# Fitting a minibinder to a FAS1-like dehydratase domain

How can a small protein grip a surface that mixes oily side chains, charged groups and an exposed strand edge? Burying the oily parts is useful, but polar groups that lose their water need new partners. That is the problem posed by this site on a FAS1-like dehydratase domain-containing protein from Streptomyces.

Target: MAADRPSAGHVYPPTEIYEVSRAKIREFAEAIGAGSPAHVDPAAAEELGHAEVIAPATFPFLVVHRVSSRILNGPEWGLADASPVHTAQRIRPSRPVRAGDRLAVTLHVESVRRLAGRDVVQMRGEVRTEDGEHVVDTFMTFTAGGPDERKTG

Starting binder, 93 residues: QELREIEFRFPDLRVRPDGSLDVSGLSEEEREQLFQFYVALFFGSAESLVRNGIVTREQASTAAEAARALAGRPVSLAERIDELEFLARHFAR

Structure prediction before any mutation:
Amino acid sequence: MAADRPSAGHVYPPTEIYEVSRAKIREFAEAIGAGSPAHVDPAAAEELGHAEVIAPATFPFLVVHRVSSRILNGPEWGLADASPVHTAQRIRPSRPVRAGDRLAVTLHVESVRRLAGRDVVQMRGEVRTEDGEHVVDTFMTFTAGGPDERKTG
Amino acid sequence: QELREIEFRFPDLRVRPDGSLDVSGLSEEEREQLFQFYVALFFGSAESLVRNGIVTREQASTAAEAARALAGRPVSLAERIDELEFLARHFAR
């Protein structure tokens, strides 16, 4: 299966639509201890210049991880037994995620390397509304051990 | 309007043989950042597990409620991460 792994430059199809709710934003904000009233109160969000309740800055990771985890642990990568783990994450927003957003994720494989006997995969999660508006990019580095511990370049 | 990029790096994060996370090499700031990411993974993982029929919605909701309660307690960040991971494993099977 290793010969069937995607290479750098591979682009997955956009996902089905994920609809962002006020309830999910509130649950996430509470779980991480983000106390801004803009996460729960539309009037507070409006005072800060937003059309709706906004999610905390790290919320996009929840949306993208659902897709990236499924793909990396799937058969084409052959990494399920190696327990891939995030070793870096970068989030580059165009705007905050808002309640009512209808989002699709497009995953891009940016890099596939072996370093120090481990597989290192870098992906970009491009998050857009169903109408095509860019909301946020996420950049993820996954590190996993595999059956072949040799370095590759 | 410009928004700042946010970056988290966990270069010393390791996975123990039992699949759990070894956070001993992380600073307190890195552990706090990892906590935020782990909460996102757990919430996303719970939804996936319900969709795939591995756990019930009630089981996933109970884990999420426990995670929220733990996030509000005066406990160390490492203890929060360990407790969330424990709960996730109990409901994720």
């Amino acid at each position: 299966m290793a010969a069937d792994r995607p290479s750098a430059g591979h682009v997955y199809p956009p996902t089905e639509i994920y609809e962002v709710s006020r309830a999910k934003i509130r649950e996430f904000a509470e779980a991480i201890g983000a106390g801004s009233p803009a996460h729960v109160d539309p009037a507070a969000a409006e005072e800060l210049g937003h059309a709706e309740v906004i999610a905390p800055a790290t919320f996009p990771f929840l949306v993208v991880h659902r897709v990236s985890s499924r793909i990396l642990n799937g058969p084409e990568w052959g990494l399920a037994d190696a327990s891939p783990v995030h070793t870096a994450q970068r989030i580059r927003p165009s705007r905050p995620v808002r309640a009512g957003d209808r989002l699709a994720v497009t995953l891009h494989v940016e890099s596939v390397r072996r370093l120090a006997g481990r597989d290192v995969v870098q992906m970009r999660g491009e998050v857009r509304t169903e109408d095509g508006e860019h909301v946020v990019d996420t950049f993820m580095t996954f590190t996993a051990g595999g059956p072949d511990e040799r370095k590759t370049g | 309007q410009e928004l700042r990029e946010i970056e988290f790096r966990f270069p010393d994060l390791r996975v123990r043989p039992d699949g759990s996370l070894d956070v001993s090499g992380l600073s307190e700031e890195e552990r706090e950042q990892l906590f935020q990411f782990y909460v996102a993974l757990f919430f996303g993982s719970a939804e996936s597990l319900v969709r795939n029929g591995i756990v019930t919605r009630e089981q996933a909701s109970t884990a999420a409620e426990a995670a929220r309660a733990l996030a509000g307690r005066p406990v160390s960040l490492a203890e929060r991460i360990d407790e969330l991971e424990f709960l996730a494993r109990h409901f994720a099977r």

All structures and binding effects here are computed predictions, not experimental measurements. Each mutant is made from, and compared with, the working design, the best so far. Mutations are always in the binder.

## E to D at position 5, I to N at 6, F to D at 37, E to P at 47

Binder E5 and E47 form salt bridges with target R90 and K24. I6 pairs its backbone with target I91, and F37 rests against target F61 and Q89. Does binding survive these mutations intact?

Result: No, predicted binding weakens, and no reliable pose emerges. Charge beside an aromatic ring and proline within a helix are both plausible liabilities.

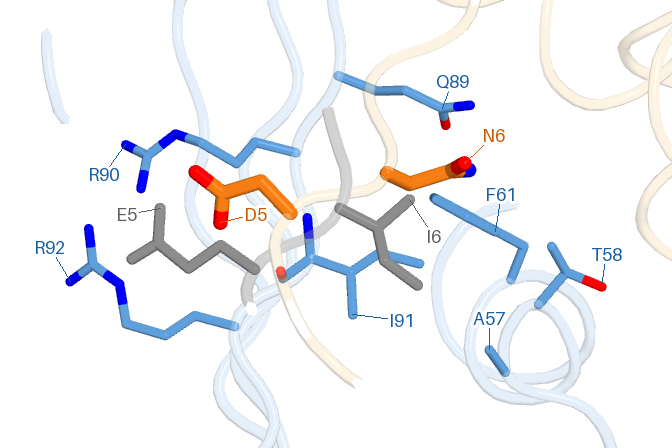
E to D at 5 and I to N at 6 near target R90, I91 and R92, with old side chains gray, new ones orange and target residues blue. Each close-up shows one of several predicted models, with close polar atoms joined by dashes; some don't hold up in repeat predictions, and the text doesn't count them.

## F to M at position 37, S to N at 48

Binder F37 meets target F61 and Q89, while S48 has no steady partner. A colleague expects poorer binding. Is that so?

Result: No, predicted binding is stronger, and both mutations are kept. M37 lies against target F61 and H86. N48 hydrogen-bonds to target S69 and the R66 backbone, probably because its amide reaches farther than serine's hydroxyl.

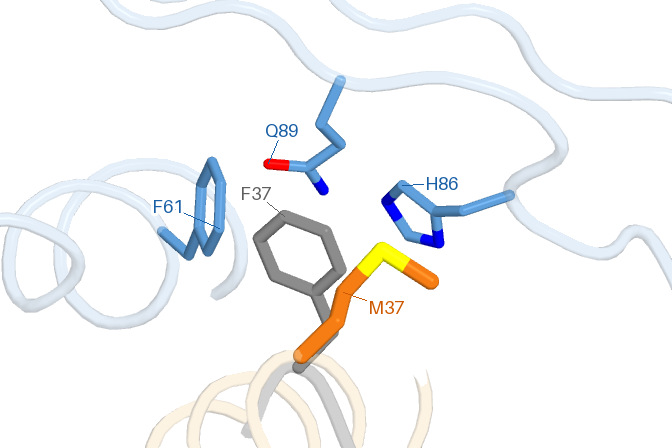
F to M at 37, with target F61, H86 and Q89.

## V to I at position 15, Q to E at 36, L to N at 41, A to R at 64

Binder V15 touches target V85, Q36 meets target I32 and T58, and L41 meets target H65 and H86. A64 has no steady contact. Do these mutations strengthen the hold?

Result: Yes, greatly, in the prediction, and all are kept. I15 also reaches target R150, and E36 retains a hydrogen bond to T58. N41 hydrogen-bonds to target H86, and R64 forms a salt bridge with E27. These new polar pairings may share the credit.

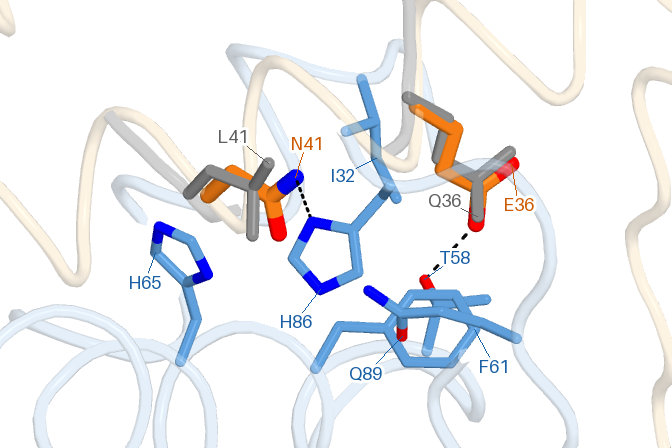
Q to E at 36 and L to N at 41, with target I32, T58, H65 and H86.

## E to D at position 5, F to I at 10, D to Q at 18, N to E at 41

Binder E5 pairs with target R90 and R92, F10's backbone with T87, and N41 with H86. D18 has no steady partner. How should this mutant rank?

Result: Far below the working design in predicted binding, with no dependable pose. Aspartate may fall short of the arginines, though its effect is not isolated.

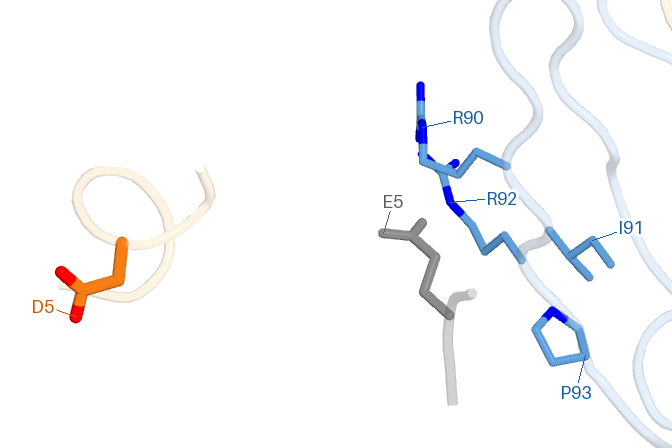
E to D at 5, laid onto the earlier pose beside target R90 and R92.

## L to F at position 3, F to W at 35, F to Y at 43, E to K at 47

Binder L3 lies along target P93 to P96, and F35 grazes A31 and I32. F43 meets target E27, F28, A31 and L62, while E47 contacts Y18 and R66. Does the mutant bind more or less avidly?

Result: Much less avidly, by prediction. F3 adds target H50, but Y43 loses F28 and K47 finds no steady partner. Lysine probably suits the positive neighbourhood of target R66 poorly.

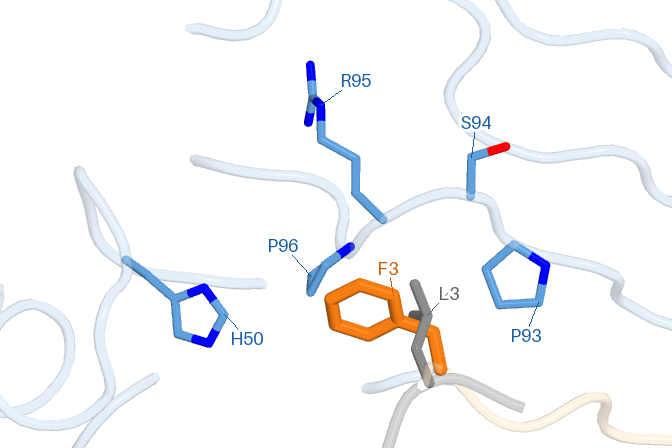
L to F at 3, with target H50 and P93 to P96.

## S to M at position 45, E to R at 79, L to I at 87, A to R at 92

Binder S45 hydrogen-bonds to target H65. The others, in the binder's third helix, make no steady target contact. Does binding survive intact?

Result: Yes, predicted binding improves, and all are kept. M45 only brushes target H65 and S69, while binder Y38 gains a hydrogen bond to the target H86 backbone. The mutated residues' own contacts do not explain the gain.

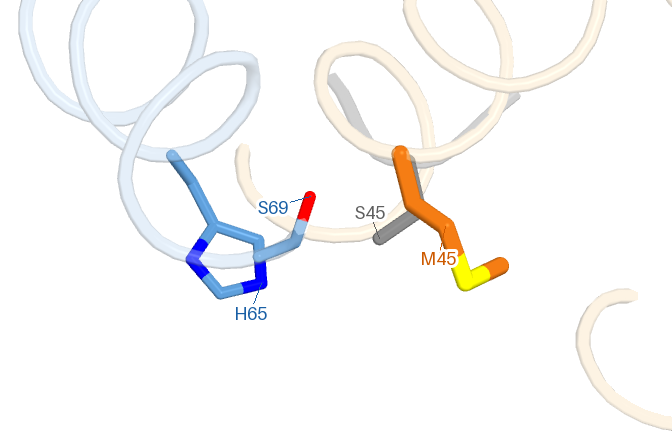
S to M at 45, with target H65 and S69.

## E to M at position 7, E to D at 47

Binder E7 lies against target R90, and E47 against Y18 and R66. Is a colleague justified in expecting poorer binding?

Result: Yes, predicted binding is far poorer, and the pose is uncertain. Removing charge near target R90 or shortening the reach toward R66 could be responsible.

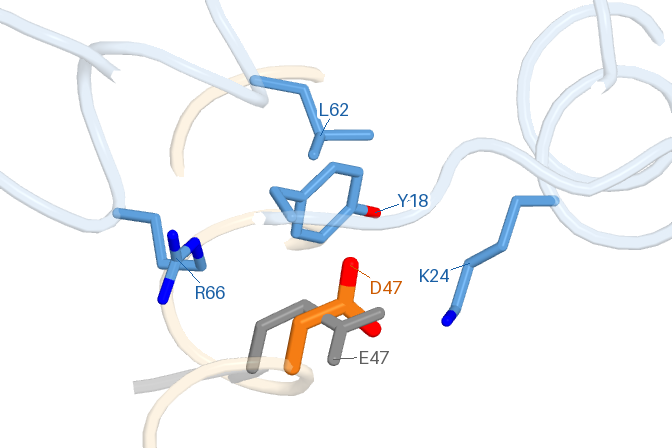
E to D at 47, laid onto the earlier pose near target Y18, K24 and R66.

## R to E at position 51, A to I at 71, F to E at 86, F to L at 91

Binder R51 pairs with target E16 but sits near the like charges of R66 and R70. A71 skims target E30, A31 and G33. Neither phenylalanine has a steady target contact. Does the hold strengthen?

Result: Yes, the modelled hold strengthens, and all are kept. Binder E51 and E47 both form salt bridges with target R66, and I71 settles against A31 and I32. Relieved repulsion and fuller packing probably help.

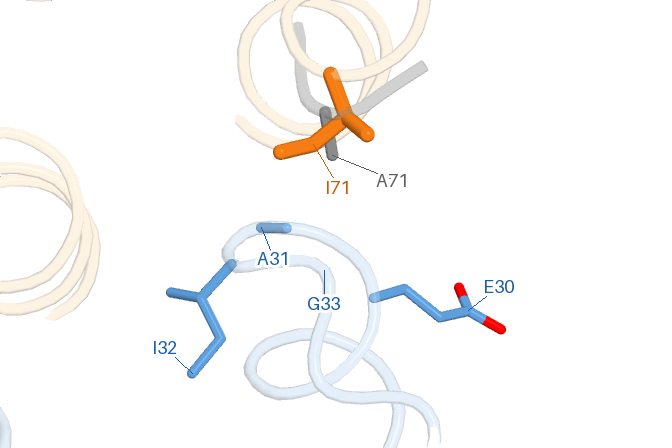
A to I at 71, with target E30, A31, I32 and G33.

## M to S at position 37, F to K at 43, E to Q at 47, N to W at 48

Binder M37 and F43 cover a patch including target F28, F61 and L62. E47 and N48 engage target R66. Where does this mutant rank?

Result: Far lower in predicted binding, without a trustworthy pose. It probably sacrifices both nonpolar packing and polar pairing.

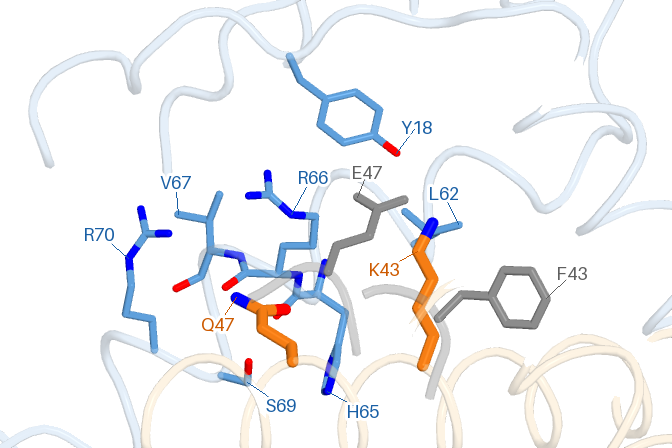
F to K at 43 and E to Q at 47, laid onto the earlier pose near target Y18, L62 and R66.

## I to Y at position 6, P to Q at 11, R to D at 14, N to W at 48

Binder I6 contacts target A57 and I91, and N48 hydrogen-bonds to R66. P11 and R14 lack steady partners. Is binding more or less avid?

Result: Much less avid, as computed. Y6 keeps its backbone pairing, but W48 trades the bonds to target R66 for contact with R70. Binder F10 also loses its backbone bond to target T87. The lost hydrogen bonds may explain the drop.

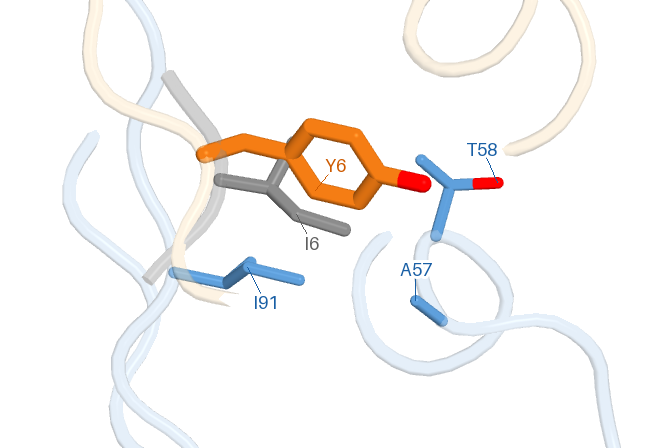
I to Y at 6, with target A57, T58 and I91.

## D to E at position 12, R to F at 16, E to L at 36, N to Q at 41

Binder D12 has no steady partner, and R16 grazes target E149. E36 hydrogen-bonds to target T58, and N41 to H65 and H86. Does binding survive intact?

Result: No, predicted binding weakens sharply. L36 loses target T58, and Q41 keeps its bond to H86 but not H65. Polarity at 36 and side-chain length at 41 may both matter.

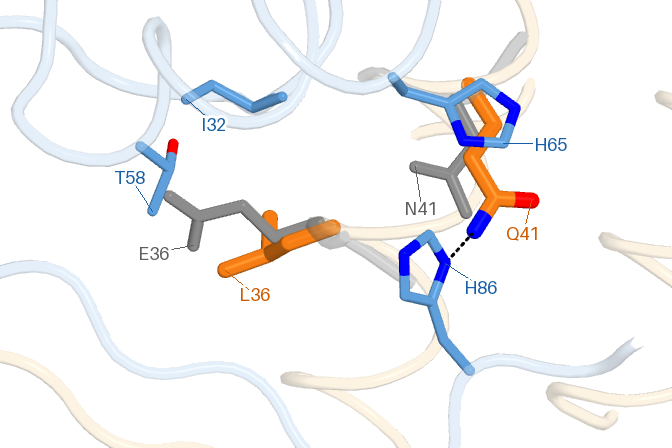
N to Q at 41 and E to L at 36, with target I32, T58, H65 and H86.

## Q to Y at position 1, R to Q at 14, V to F at 39, G to V at 44

Binder Q1 and R14 lack steady partners. V39 nestles against target F28, A31 and I32, and G44 skims L62 and R66. Would you share a colleague's expectation of poorer binding?

Result: The prediction backs your colleague, by a wide margin. F39 loses target F28, and V44 presses on L62, H65 and R66. Binder E47 loses target Y18, suggesting that added bulk displaces the helix.

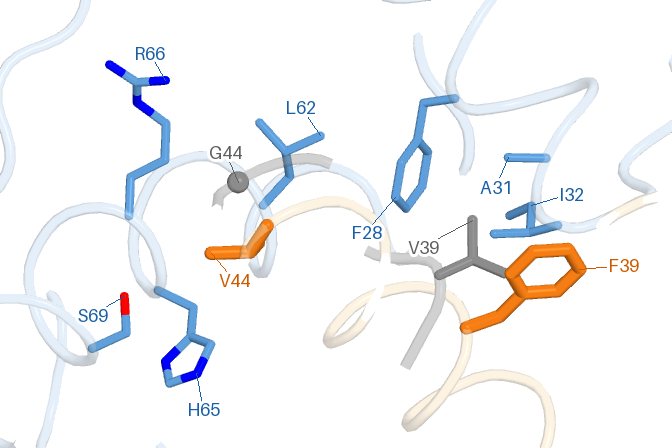
V to F at 39 and G to V at 44, with target F28, A31, I32, L62, H65 and R66.

## L to V at position 3, F to D at 8, F to Y at 10, F to Y at 43

Binder L3 touches target P93 and S94. F8 and F10 pair their backbones with target Q89 and T87, and F43 sits against F28 and its neighbours. Is the hold strengthened?

Result: No, the predicted hold is far weaker, and the pose shifts. D8 finds target R92, but both backbone pairings vanish, probably a costly exchange. Y43 again loses target F28.

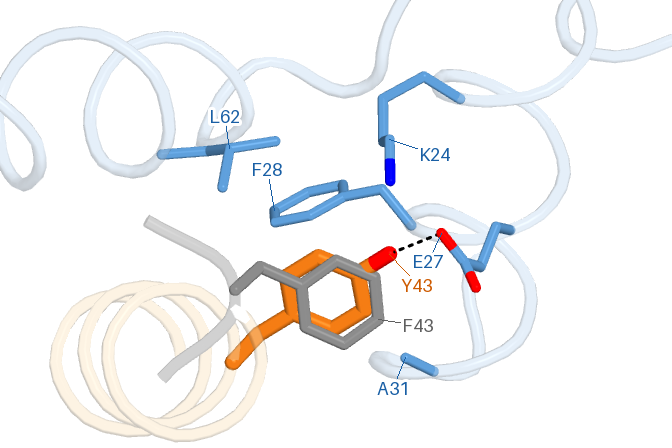
F to Y at 43, with target E27, F28, A31 and L62.

## I to V at position 15, N to L at 41, R to L at 64, I to A at 71

Binder I15 touches target V85, N41 bonds to H65 and H86, R64 pairs with E27, and I71 covers A31 and I32. How should this mutant rank?

Result: Below the working design in predicted binding. L41 touches both histidines without hydrogen bonding, L64 loses the salt bridge, and V15 and A71 make only glancing contact. Each loss may contribute.

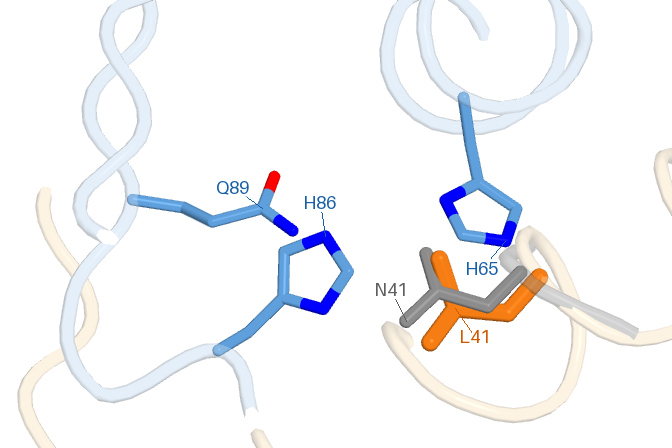
N to L at 41, with target H65, H86 and Q89.

## L to N at position 3, I to Y at 6, R to E at 14, F to V at 43

Binder L3 meets target P93 and S94, I6 pairs with I91, and R14 has no steady partner. F43 spans target E27, F28, A31 and L62. Is binding more or less avid?

Result: Far less avid in the model, with a shifted pose. N3 bonds to the target S94 backbone, but binder positions 6, 8 and 10 lose their backbone pairings. V43 reaches only target L62, probably being too small for this patch.

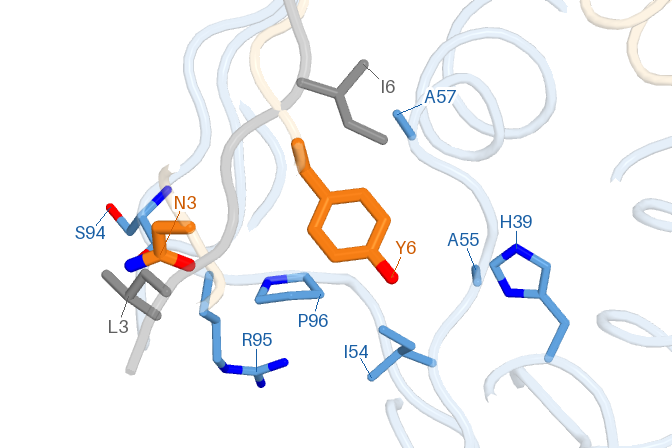
I to Y at 6 and L to N at 3 near target A57 and S94, with the old binder laid onto the new pose.

## R to N at position 16, E to Q at 36, E to F at 47, I to L at 71

Binder R16 grazes target E149, E36 bonds to T58, E47 engages Y18 and R66, and I71 covers A31 and I32. Does binding survive intact?

Result: No, predicted binding falls steeply. N16 gains a backbone hydrogen bond with target R118, but Q36 and L71 lack steady contacts. F47 meets target E27, F28 and L62 instead. Since glutamine at 36 reached target T58 in earlier designs, its lost contacts probably reflect a wider rearrangement.

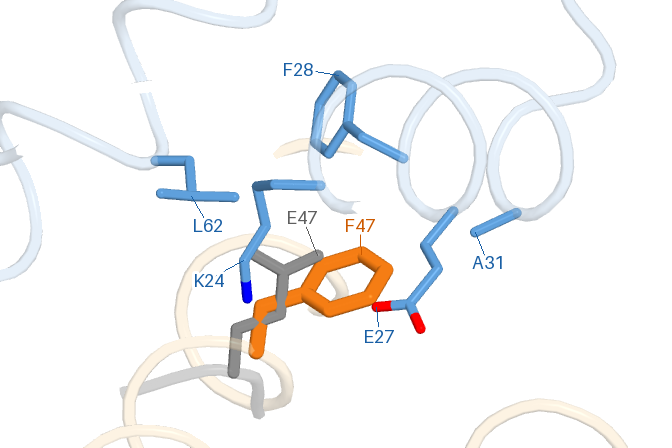
E to F at 47 near target E27, F28 and L62, with the old binder laid onto the new pose.

## What this target wants

The overall best design is the mutant that introduced E51, I71, E86 and L91. Its modelled interface is confident, and its predicted binding is far better than the starting binder's.

Final binder: QELREIEFRFPDLRIRPDGSLDVSGLSEEEREQLFEMYVANFFGMAENLVENGIVTREQASTAREAARALIGRPVSLARRIDELEEIARHLRR

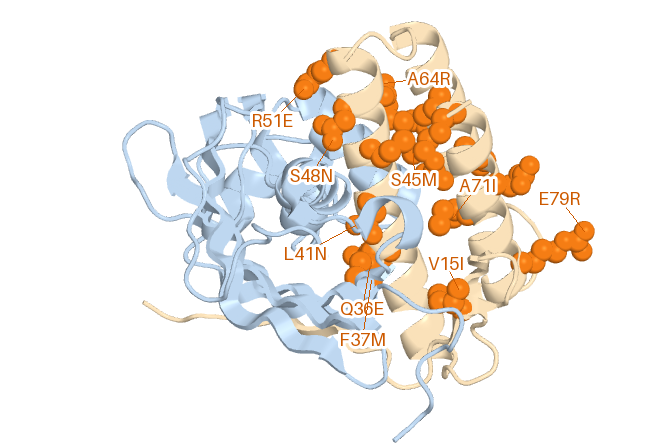
The final complex, with the target pale blue, the binder pale orange and side chains that differ from the start as orange spheres.

Mutations always came in groups, so individual preferences are inferences. The predictions favor backbone pairing of binder I6, F8 and F10 with target I91, Q89 and T87, with glutamates at 5 and 7 beside target R90. They favor nonpolar binder M37, V39, A40, F43 and I71 over the patch formed by target F28, A31, I32, F61 and L62, with I15 against V85.

Around that patch, they favor polar partners of suitable length: binder E36 for target T58, N41 for H65 and H86, R64 for E27, and E47, N48 and E51 for R66. They disfavor positive charge facing target R66, extra bulk at binder 39, 44 or 48, replacing F43, and mutations that disturb the strand pairing.